Designing a nanobody against a Bacteroidota response regulator

How does a binder grip a surface where acidic side chains lie beside greasy ones? Carboxylates need polar partners to replace their water, while hydrocarbon favors close cover. This site on a Bacteroidota response regulator presents both.

Target sequence: MMKQILLIDDDAIINYLHSHILRSKFPTIPIIVFENGLKALEYLNNNGTFSYLIFLDINMPIMSGWEFLEAVSTENTDLDLQIHLVTSSIDPADKLKAKQYPLVFSYLVKPLRVKDLTHLPHL

Starting nanobody: QVQLQESGGGLVEAGGSLRLSCLGSGLDDGIRSTGWFRQAPGKEREFVASIRWNSGRTNYADSVKGRFTISRDNAKNTVYLQMSSLKPEDTAVYYCAGIGSKFTAVWGQGTQVTVSS

Predicted structure:
Amino acid sequence: MMKQILLIDDDAIINYLHSHILRSKFPTIPIIVFENGLKALEYLNNNGTFSYLIFLDINMPIMSGWEFLEAVSTENTDLDLQIHLVTSSIDPADKLKAKQYPLVFSYLVKPLRVKDLTHLPHL
Amino acid sequence: QVQLQESGGGLVEAGGSLRLSCLGSGLDDGIRSTGWFRQAPGKEREFVASIRWNSGRTNYADSVKGRFTISRDNAKNTVYLQMSSLKPEDTAVYYCAGIGSKFTAVWGQGTQVTVSS
């Protein structure tokens, strides 16, 4: 099965940092960067043949991480998605809201560290 | 070609303040995001703070939240890191980094910050 990692965050510094950390853990899996949720959603709607590991920021312009989650949860039920929220939010309400989405596997505080990746399934 | 130059490092007492500057040149394509990283002796370079060019939205490492503020002066093409309540653990070489439209990093040469107890 072909696998891809999607990084969805409007901060290019964060995407650069996370790309390097993820390449060290998953050196053979392609990483695709999106600066907003809408571009990532358009990609998935046109390229739904892979198993996707997604690292998703919540607070983004154009399409928030919550809006992205709602769209993929209701529209694309055939996609193989594993979503990890990576956010600067410490609001307990956001963590509780994340539990409402079965596609969300974890809620992580930005920036990612190598130890945050230790228990991810092999793709 | 984008070039970045840091300044403002030095020796400061614990509890003190210091402002770092990152002057950009060659910004024809623009920088999407600018950030600060630091590297203490014998340690890996770590993220400190970032600011997005278009929105001005920021991100901070947990270790500096509430003590450091990143900002930008559009007229001067300069990004600042205002450091307050400094601790000996903040002692490091501080690097400015910018990510342009080609998703490649440009790094400054670094500026030393030393916090004495």
């Amino acid at each position: 099965m072909m696998k891809q990692i999607l990084l969805i965050d409007d901060d290019a510094i964060i995407n650069y940092l996370h790309s390097h950390i993820l390449r060290s853990k998953f050196p053979t899996i392609p990483i695709i960067v999106f600066e907003n949720g809408l571009k990532a959603l358009e990609y998935l709607n046109n390229n739904g043949t892979f198993s996707y590991l997604i690292f998703l920021d919540i607070n983004m312009p154009i399409m928030s991480g919550w809006e992205f989650l709602e769209a993929v949860s209701t529209e694309n039920t055939d996609l193989d998605l594993q979503i990890h929220l990576v956010t600067s939010s410490i609001d307990p309400a956001d963590k509780l809201k994340a539990k409402q989405y079965p596609l969300v596997f974890s809620y992580l505080v930005k920036p990612l560290r190598v130890k945050d990746l230790t228990h991810l399934p092999h793709l | 070609q984008v070039q970045l130059q840091e300044s403002g490092g030095g020796l400061v007492e614990a509890g003190g303040s210091l402002r770092l500057s990152c002057l950009g040149s060659g910004l024809d394509d623009g920088i999407r995001s600018t950030g600060w990283f630091r590297q203490a002796p014998g340690k890996e370079r770590e993220f400190v703070a970032s600011i997005r060019w278009n929105s001005g939205r920021t991100n901070y490492a947990d270790s500096v939240k509430g003590r450091f503020t990143i900002s930008r002066d559009n007229a001067k093409n300069t990004v600042y890191l205002q450091m307050s309540s400094l601790k000996p653990e903040d002692t490091a070489v501080y690097y400015c980094a910018g990510i342009g439209s080609k998703f490649t990093a440009v790094w400054g040469q670094g500026t030393q910050v030393t916090v004495s107890s």

Every structure and change in binding here is computed, not measured. Numbering runs sequentially along each chain, and replacements are always in the binder. The starting nanobody is the current lead until something surpasses it.

1. Problem: In CDR1, S33 hydrogen-bonds to target D11 and meets A12 and I13; in CDR3, F103 lies against target N15, Y16 and V33. Is predicted binding preserved, improved or reduced following S33I and F103N? Solution: Greatly reduced, and no reliable pose emerges. Losing a hydroxyl or an aromatic ring could each be responsible.

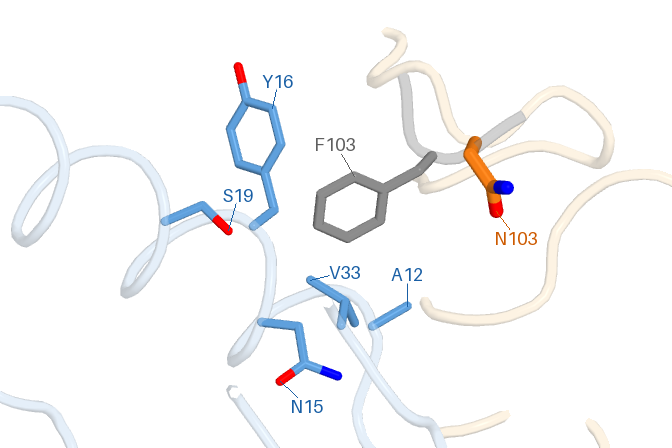
F103N overlaid on the lead's pose near target N15, Y16 and V33, with the old side chain gray, the new orange and target residues blue. These views use one predicted model apiece and draw its polar contacts as dashes; the description keeps to bonds found in a majority of the models.

2. Problem: R52 in CDR2 forms a salt bridge with target D10 and touches D11, while I99 in CDR3 covers target A12, I13 and Y16. Does R52N with I99G improve modelled binding? Solution: Yes, and this becomes the lead. N52 hydrogen-bonds to target D10, including its backbone, and G99 only grazes the helix. Binder R57 gains a salt bridge to target D57, though close to the positive K110. Smaller side chains may let the loops settle better.

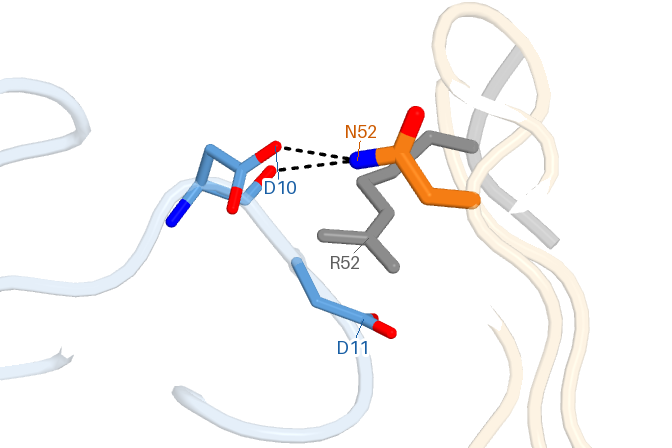
R52N beside target D10 and D11.

3. Problem: G99 grazes target A12 and I13, and F103 now rests against target S19, R23, I31 and V33. Should G99R with F103L be considered a predicted downgrade? Solution: Yes, a large one, with no trustworthy pose. Arginine may crowd the helix, or leucine may substitute poorly for the ring.

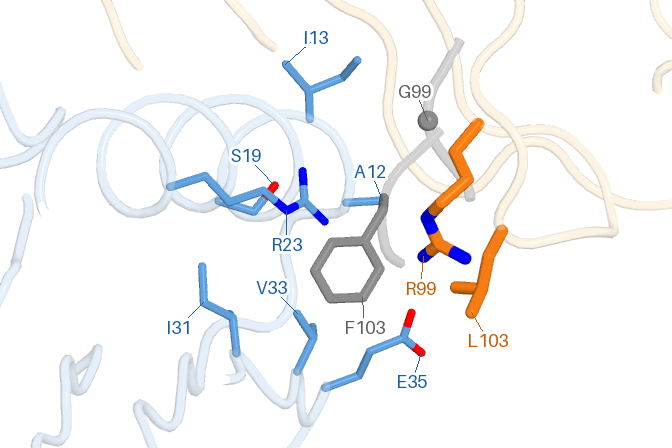
G99R and F103L overlaid on the lead's pose near target A12, I13, R23 and V33.

4. Problem: Binder N59 in CDR2 hydrogen-bonds to target D11 and S88 and touches I14 and K110; A105 in CDR3 meets target Y16. Does N59K with A105S gain or lose predicted affinity? Solution: It loses heavily, and its placement is uncertain. A lysine beside target K110 could suffer repulsion, while serine is a less greasy neighbor for the tyrosine.

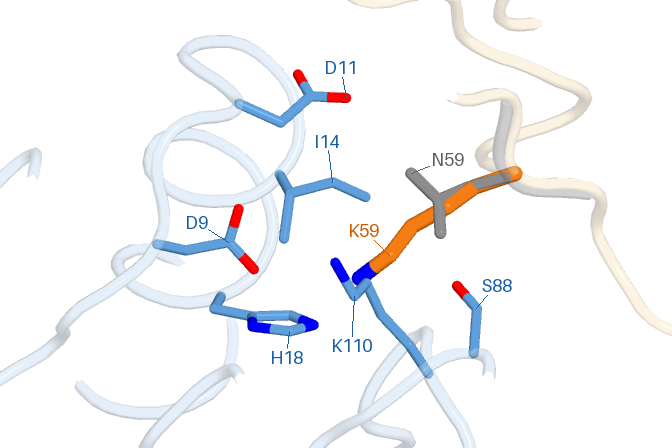
N59K overlaid on the lead's pose near target D11, S88 and K110.

5. Problem: R32 in CDR1 pairs with target E35, S33 bonds to target D11, and R57 in CDR2 bridges target D10 and D57. What happens to computed binding following R32Y, S33R and R57K? Solution: It falls sharply, leaving no dependable pose. R32Y removes a charge partner, and arginine is probably too large for position 33.

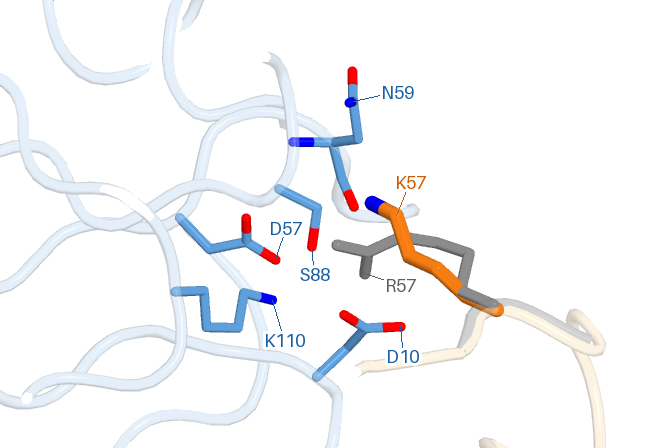
R57K overlaid on the lead's pose near target D10, D57 and K110.

6. Problem: G35 in CDR1 skims target I13, N52 bonds to target D10, and T58 in CDR2 has no stable contact. Do G35S, N52Q and T58F improve predicted binding? Solution: No, it declines steeply, and the complex cannot be placed with confidence. All three add bulk, and glutamine may overshoot the bonding geometry of asparagine.

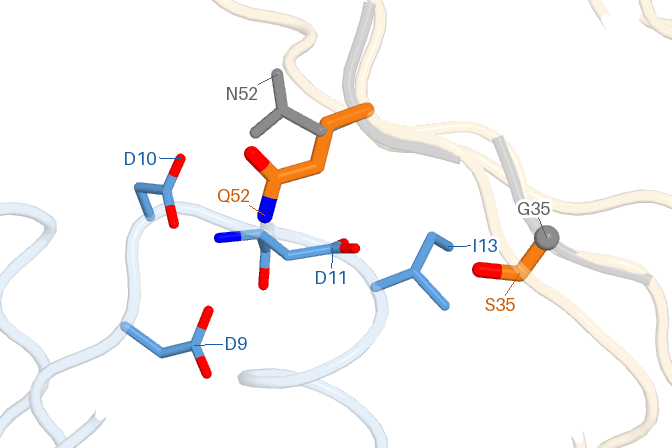
N52Q and G35S overlaid on the lead's pose near target D10 and I13.

7. Problem: K102 in CDR3 has no lasting contact, while F103 touches target S19, R23, I31 and V33. Is K102D with F103Y a downgrade in the model? Solution: No, essentially a lateral move, and the lead stays. D102 remains unengaged, and Y103 keeps target S19 and V33. Charge at 102 seems to matter little in this pose, and tyrosine preserves the ring.

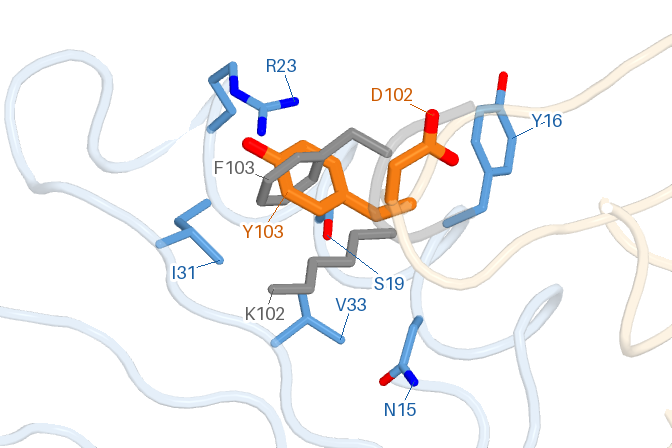
F103Y and K102D near target S19, R23 and V33.

8. Problem: In CDR3, G100 brushes target A12 and E35, and T104 brushes target Y16. Does G100S with T104I gain or lose expected affinity? Solution: It gains, and both replacements carry forward. I104 settles against target Y16, which binder A105 and W107 release, while S100 makes only glancing contact. Binder F37 also reaches target L17. Isoleucine plausibly covers the tyrosine better, although its effect is not isolated.

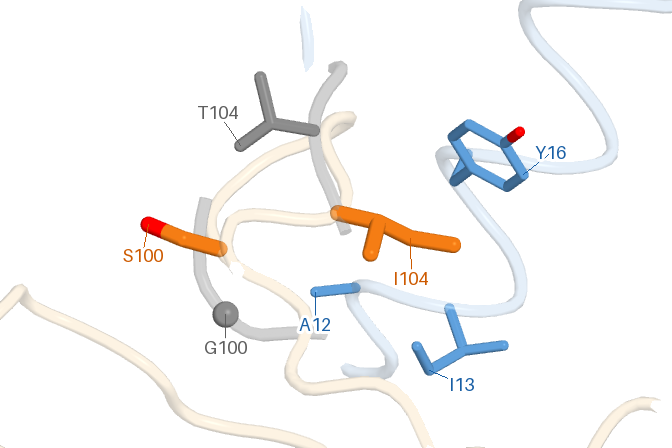
T104I and G100S near target A12, I13 and Y16.

9. Problem: S33 hydrogen-bonds to target D11 and the A12 backbone, S55 in CDR2 bonds to target D10, and A97 in CDR3 skims target I13. How does predicted binding respond to S33P, S55M and A97V? Solution: It is greatly reduced. M55 reaches target P61 and V97 meets I13, but P33 disengages, and binder S50 and N59 also lose their bonds to target D11. Extra greasy contact apparently cannot compensate for abandoning that carboxylate.

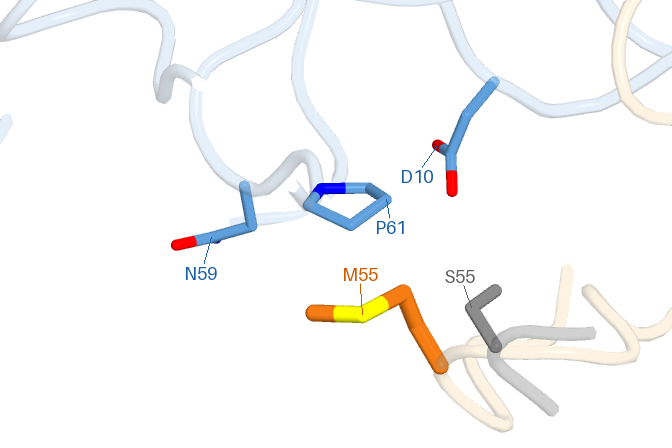
S55M near target D10, N59 and P61.

10. Problem: S33 bonds to target D11 and A12, I51 in CDR2 grazes target D11, and binder N59 bonds to target D11, S88 and K110. Do S33T, I51D and N59T improve computed binding? Solution: Yes, and they make the new lead. T33 rests against target D11, D51 has no steady partner, and T59 fits against target I14, K110 and P111. Binder S101 now meets target D10 and E35, and its backbone bonds to N15. Closer CDR3 seating may outweigh the lost hydrogen bonds and the lost bridge from binder R57 to target D10.

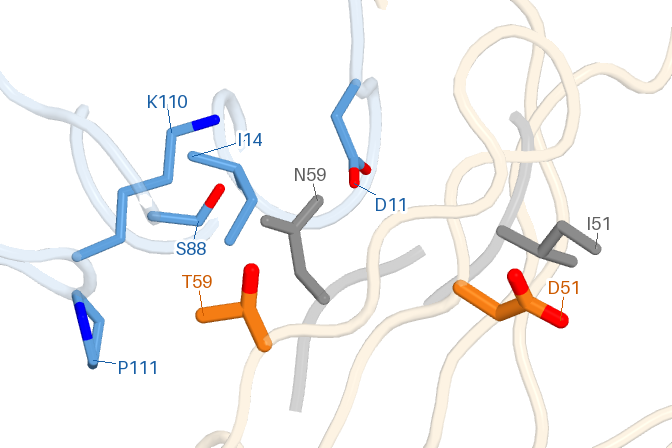
N59T and I51D near target D11, I14, K110 and P111.

11. Problem: T34 in CDR1 skims target I13, while S50 in CDR2 touches it and hydrogen-bonds to D11. Is T34I with S50N a predicted downgrade? Solution: Yes. Both positions keep their contacts, but binder N52 switches from target D10 to D11, and S101 loses target D10 and N15. The added bulk may shift neighboring loops.

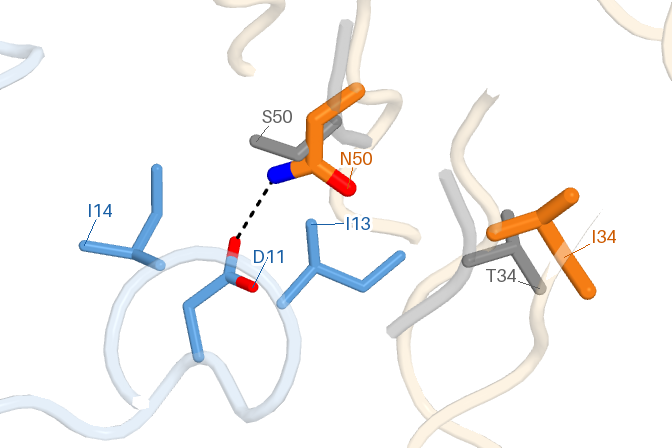
S50N and T34I near target D11, I13 and I14.

12. Problem: S50 bonds to target D11, R57 touches target N59, and K102 now lies along target V33 and E35, its backbone bonded to N15. Do S50K, R57K and K102R gain or lose modelled affinity? Solution: They lose a great deal, and no convincing pose remains. Two replacements conserve charge, so suspicion falls on lysine filling the small space at 50.

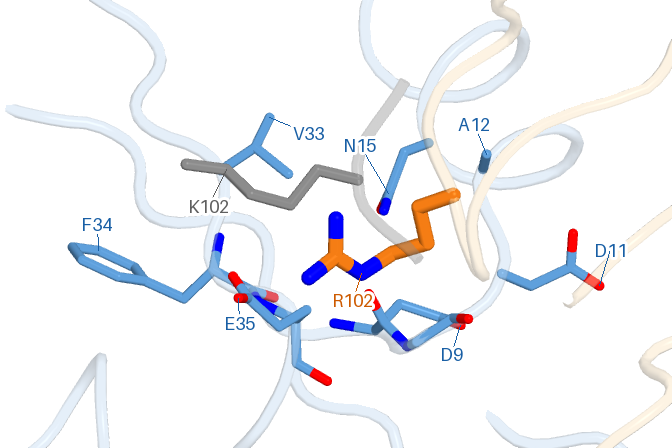
K102R overlaid on the lead's pose near target N15, V33 and E35.

13. Problem: N52 bonds to target D10, and S101 touches target D10 and E35 while its backbone bonds to N15. Is predicted binding preserved following N52L and S101P? Solution: No, it is reduced. L52 lies against target D10 and D11, P101 keeps only E35, and binder K102 also loses its bond to target N15. Neither leucine's side chain nor proline's backbone can donate a hydrogen bond, which probably costs more than binder R57 recovers by bridging target D10.

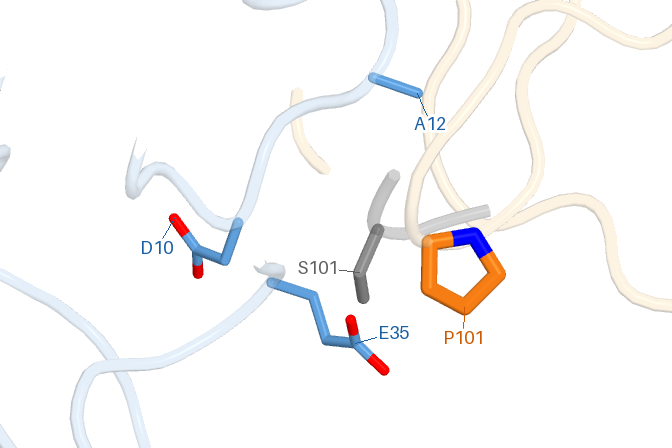
S101P near target D10, A12 and E35.

14. Problem: T34 grazes target I13, and F103 leans on target V33. Does T34L with F103S improve expected binding? Solution: No, it declines. L34 still only grazes, S103 drifts toward target A12 and Y16, and binder S101 loses target D10, N15 and E35. The ring may help hold CDR3 in place, though enlarging 34 also accompanied S101 losses in design 11.

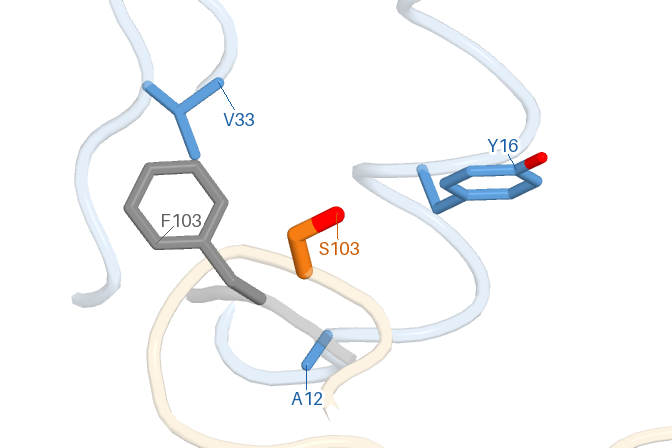
F103S near target A12, Y16 and V33.

15. Problem: S50 bonds to target D11 and touches I13, which G98 in CDR3 also skims. Is S50G with G98S a computed downgrade? Solution: Yes, a severe one. Neither new residue holds a contact, and binder R57 and S101 lose target N59 and E35 respectively. Position 50 seems to need its hydroxyl as well as its small size, though G98S may also disturb CDR3.

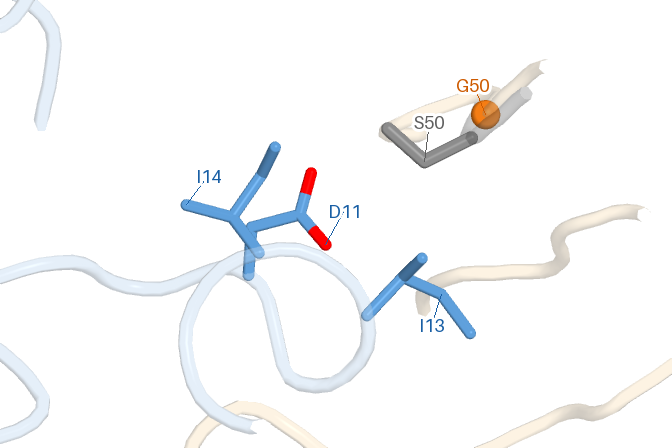
S50G near target D11, I13 and I14.

16. Problem: T33 and S50 both meet target D11, and K102 engages target N15, V33 and E35. Do T33Y, S50R and K102S gain or lose predicted affinity? Solution: They lose substantially, with no credible pose. Arginine complements aspartate in charge, but it and tyrosine probably cannot fit here.

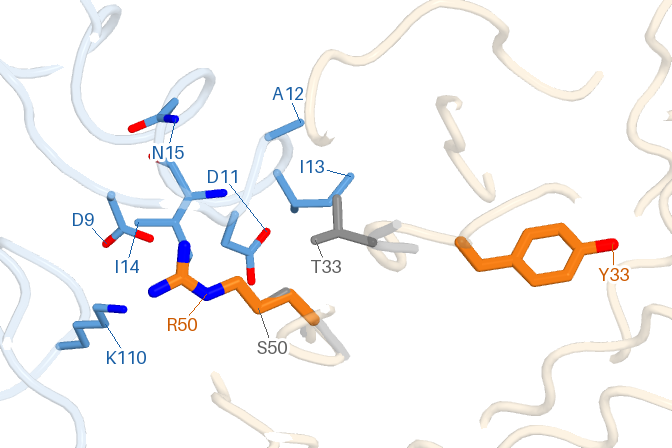
S50R and T33Y overlaid on the lead's pose near target D11, I13 and I14.

17. Problem: N52 bonds to target D10, and K102 runs along target V33 and E35. What happens to modelled binding following N52R and K102G? Solution: It is greatly reduced. R52 forms salt bridges with target D9, D10 and D57 but approaches the like-charged K110. G102 merely brushes the surface, and binder S101 loses target D10, N15 and E35. The new ion pairs evidently do not make up for a loosened CDR3.

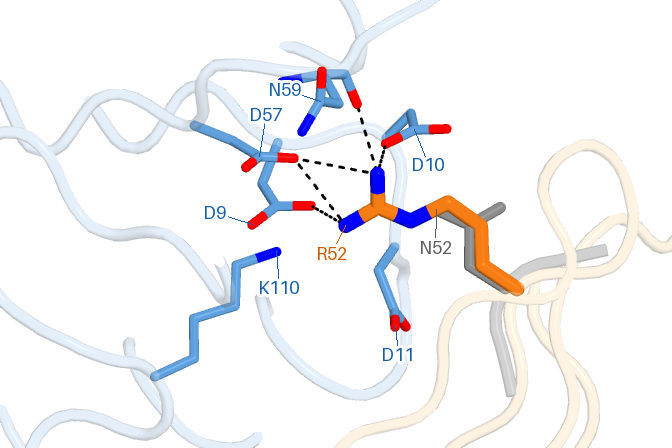
N52R near target D9, D10, D57 and K110.

18. Problem: T59 fits against target I14, K110 and P111, and F103 against target V33. Does T59W with F103M improve predicted binding? Solution: No, it declines sharply. W59 trades target P111 for S88, and M103 only skims A12. Binder F47 loses target P111, and N52 loses its bond to target D10. Tryptophan may wedge the surfaces apart.

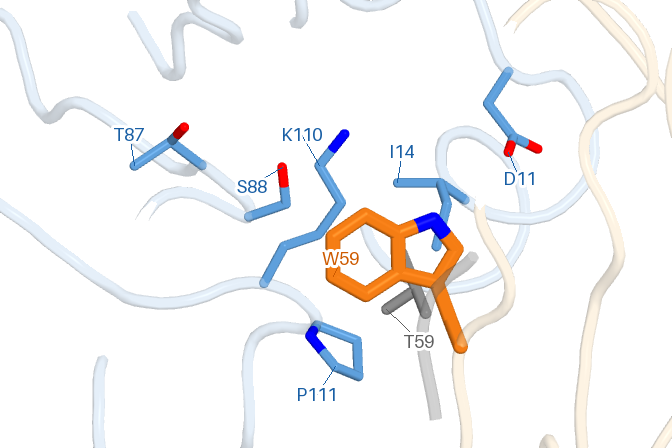
T59W near target I14, S88, K110 and P111.

The best overall is design 10, carrying S33T, I51D, R52N, N59T, I99G, G100S and T104I. It is predicted to bind far better than the start, with a confidently modelled interface.

Final nanobody: QVQLQESGGGLVEAGGSLRLSCLGSGLDDGIRTTGWFRQAPGKEREFVASDNWNSGRTTYADSVKGRFTISRDNAKNTVYLQMSSLKPEDTAVYYCAGGSSKFIAVWGQGTQVTVSS

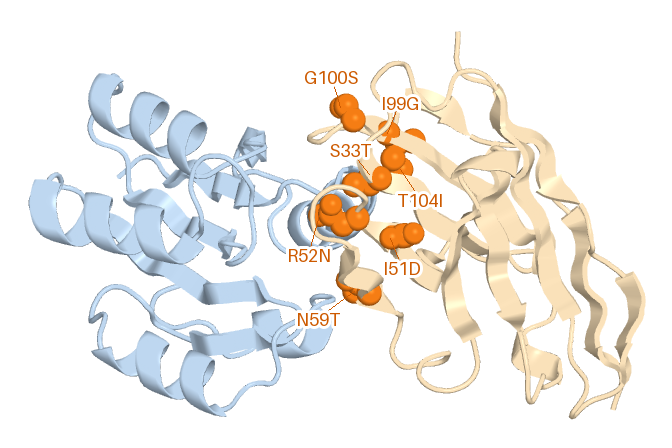
The final complex, with the target pale blue, the binder pale orange and side chains that differ from the start as orange spheres.

What does this target want? Because replacements came in groups, individual preferences remain inferences. Around target D10 and D11, the predictions favor compact polar binder residues: threonine or serine at 33, serine at 50 and asparagine at 52. Over target I13, I14, Y16, L17 and P111, they favor hydrophobic cover from framework F37, F47 and W107, together with I104 and a modest T59.

In CDR3, they favor a small residue at 99, backbone hydrogen bonds from S101 and K102 to target N15, and an aromatic ring at 103 beside target V33. At the rim, binder R57 meets target N59, while framework E44 and D62 pair with target H20 and R113. The predictions discourage bulk at 33, 34, 50 and 59, proline at 33 or 101, and adding long positive side chains merely because the target is acidic.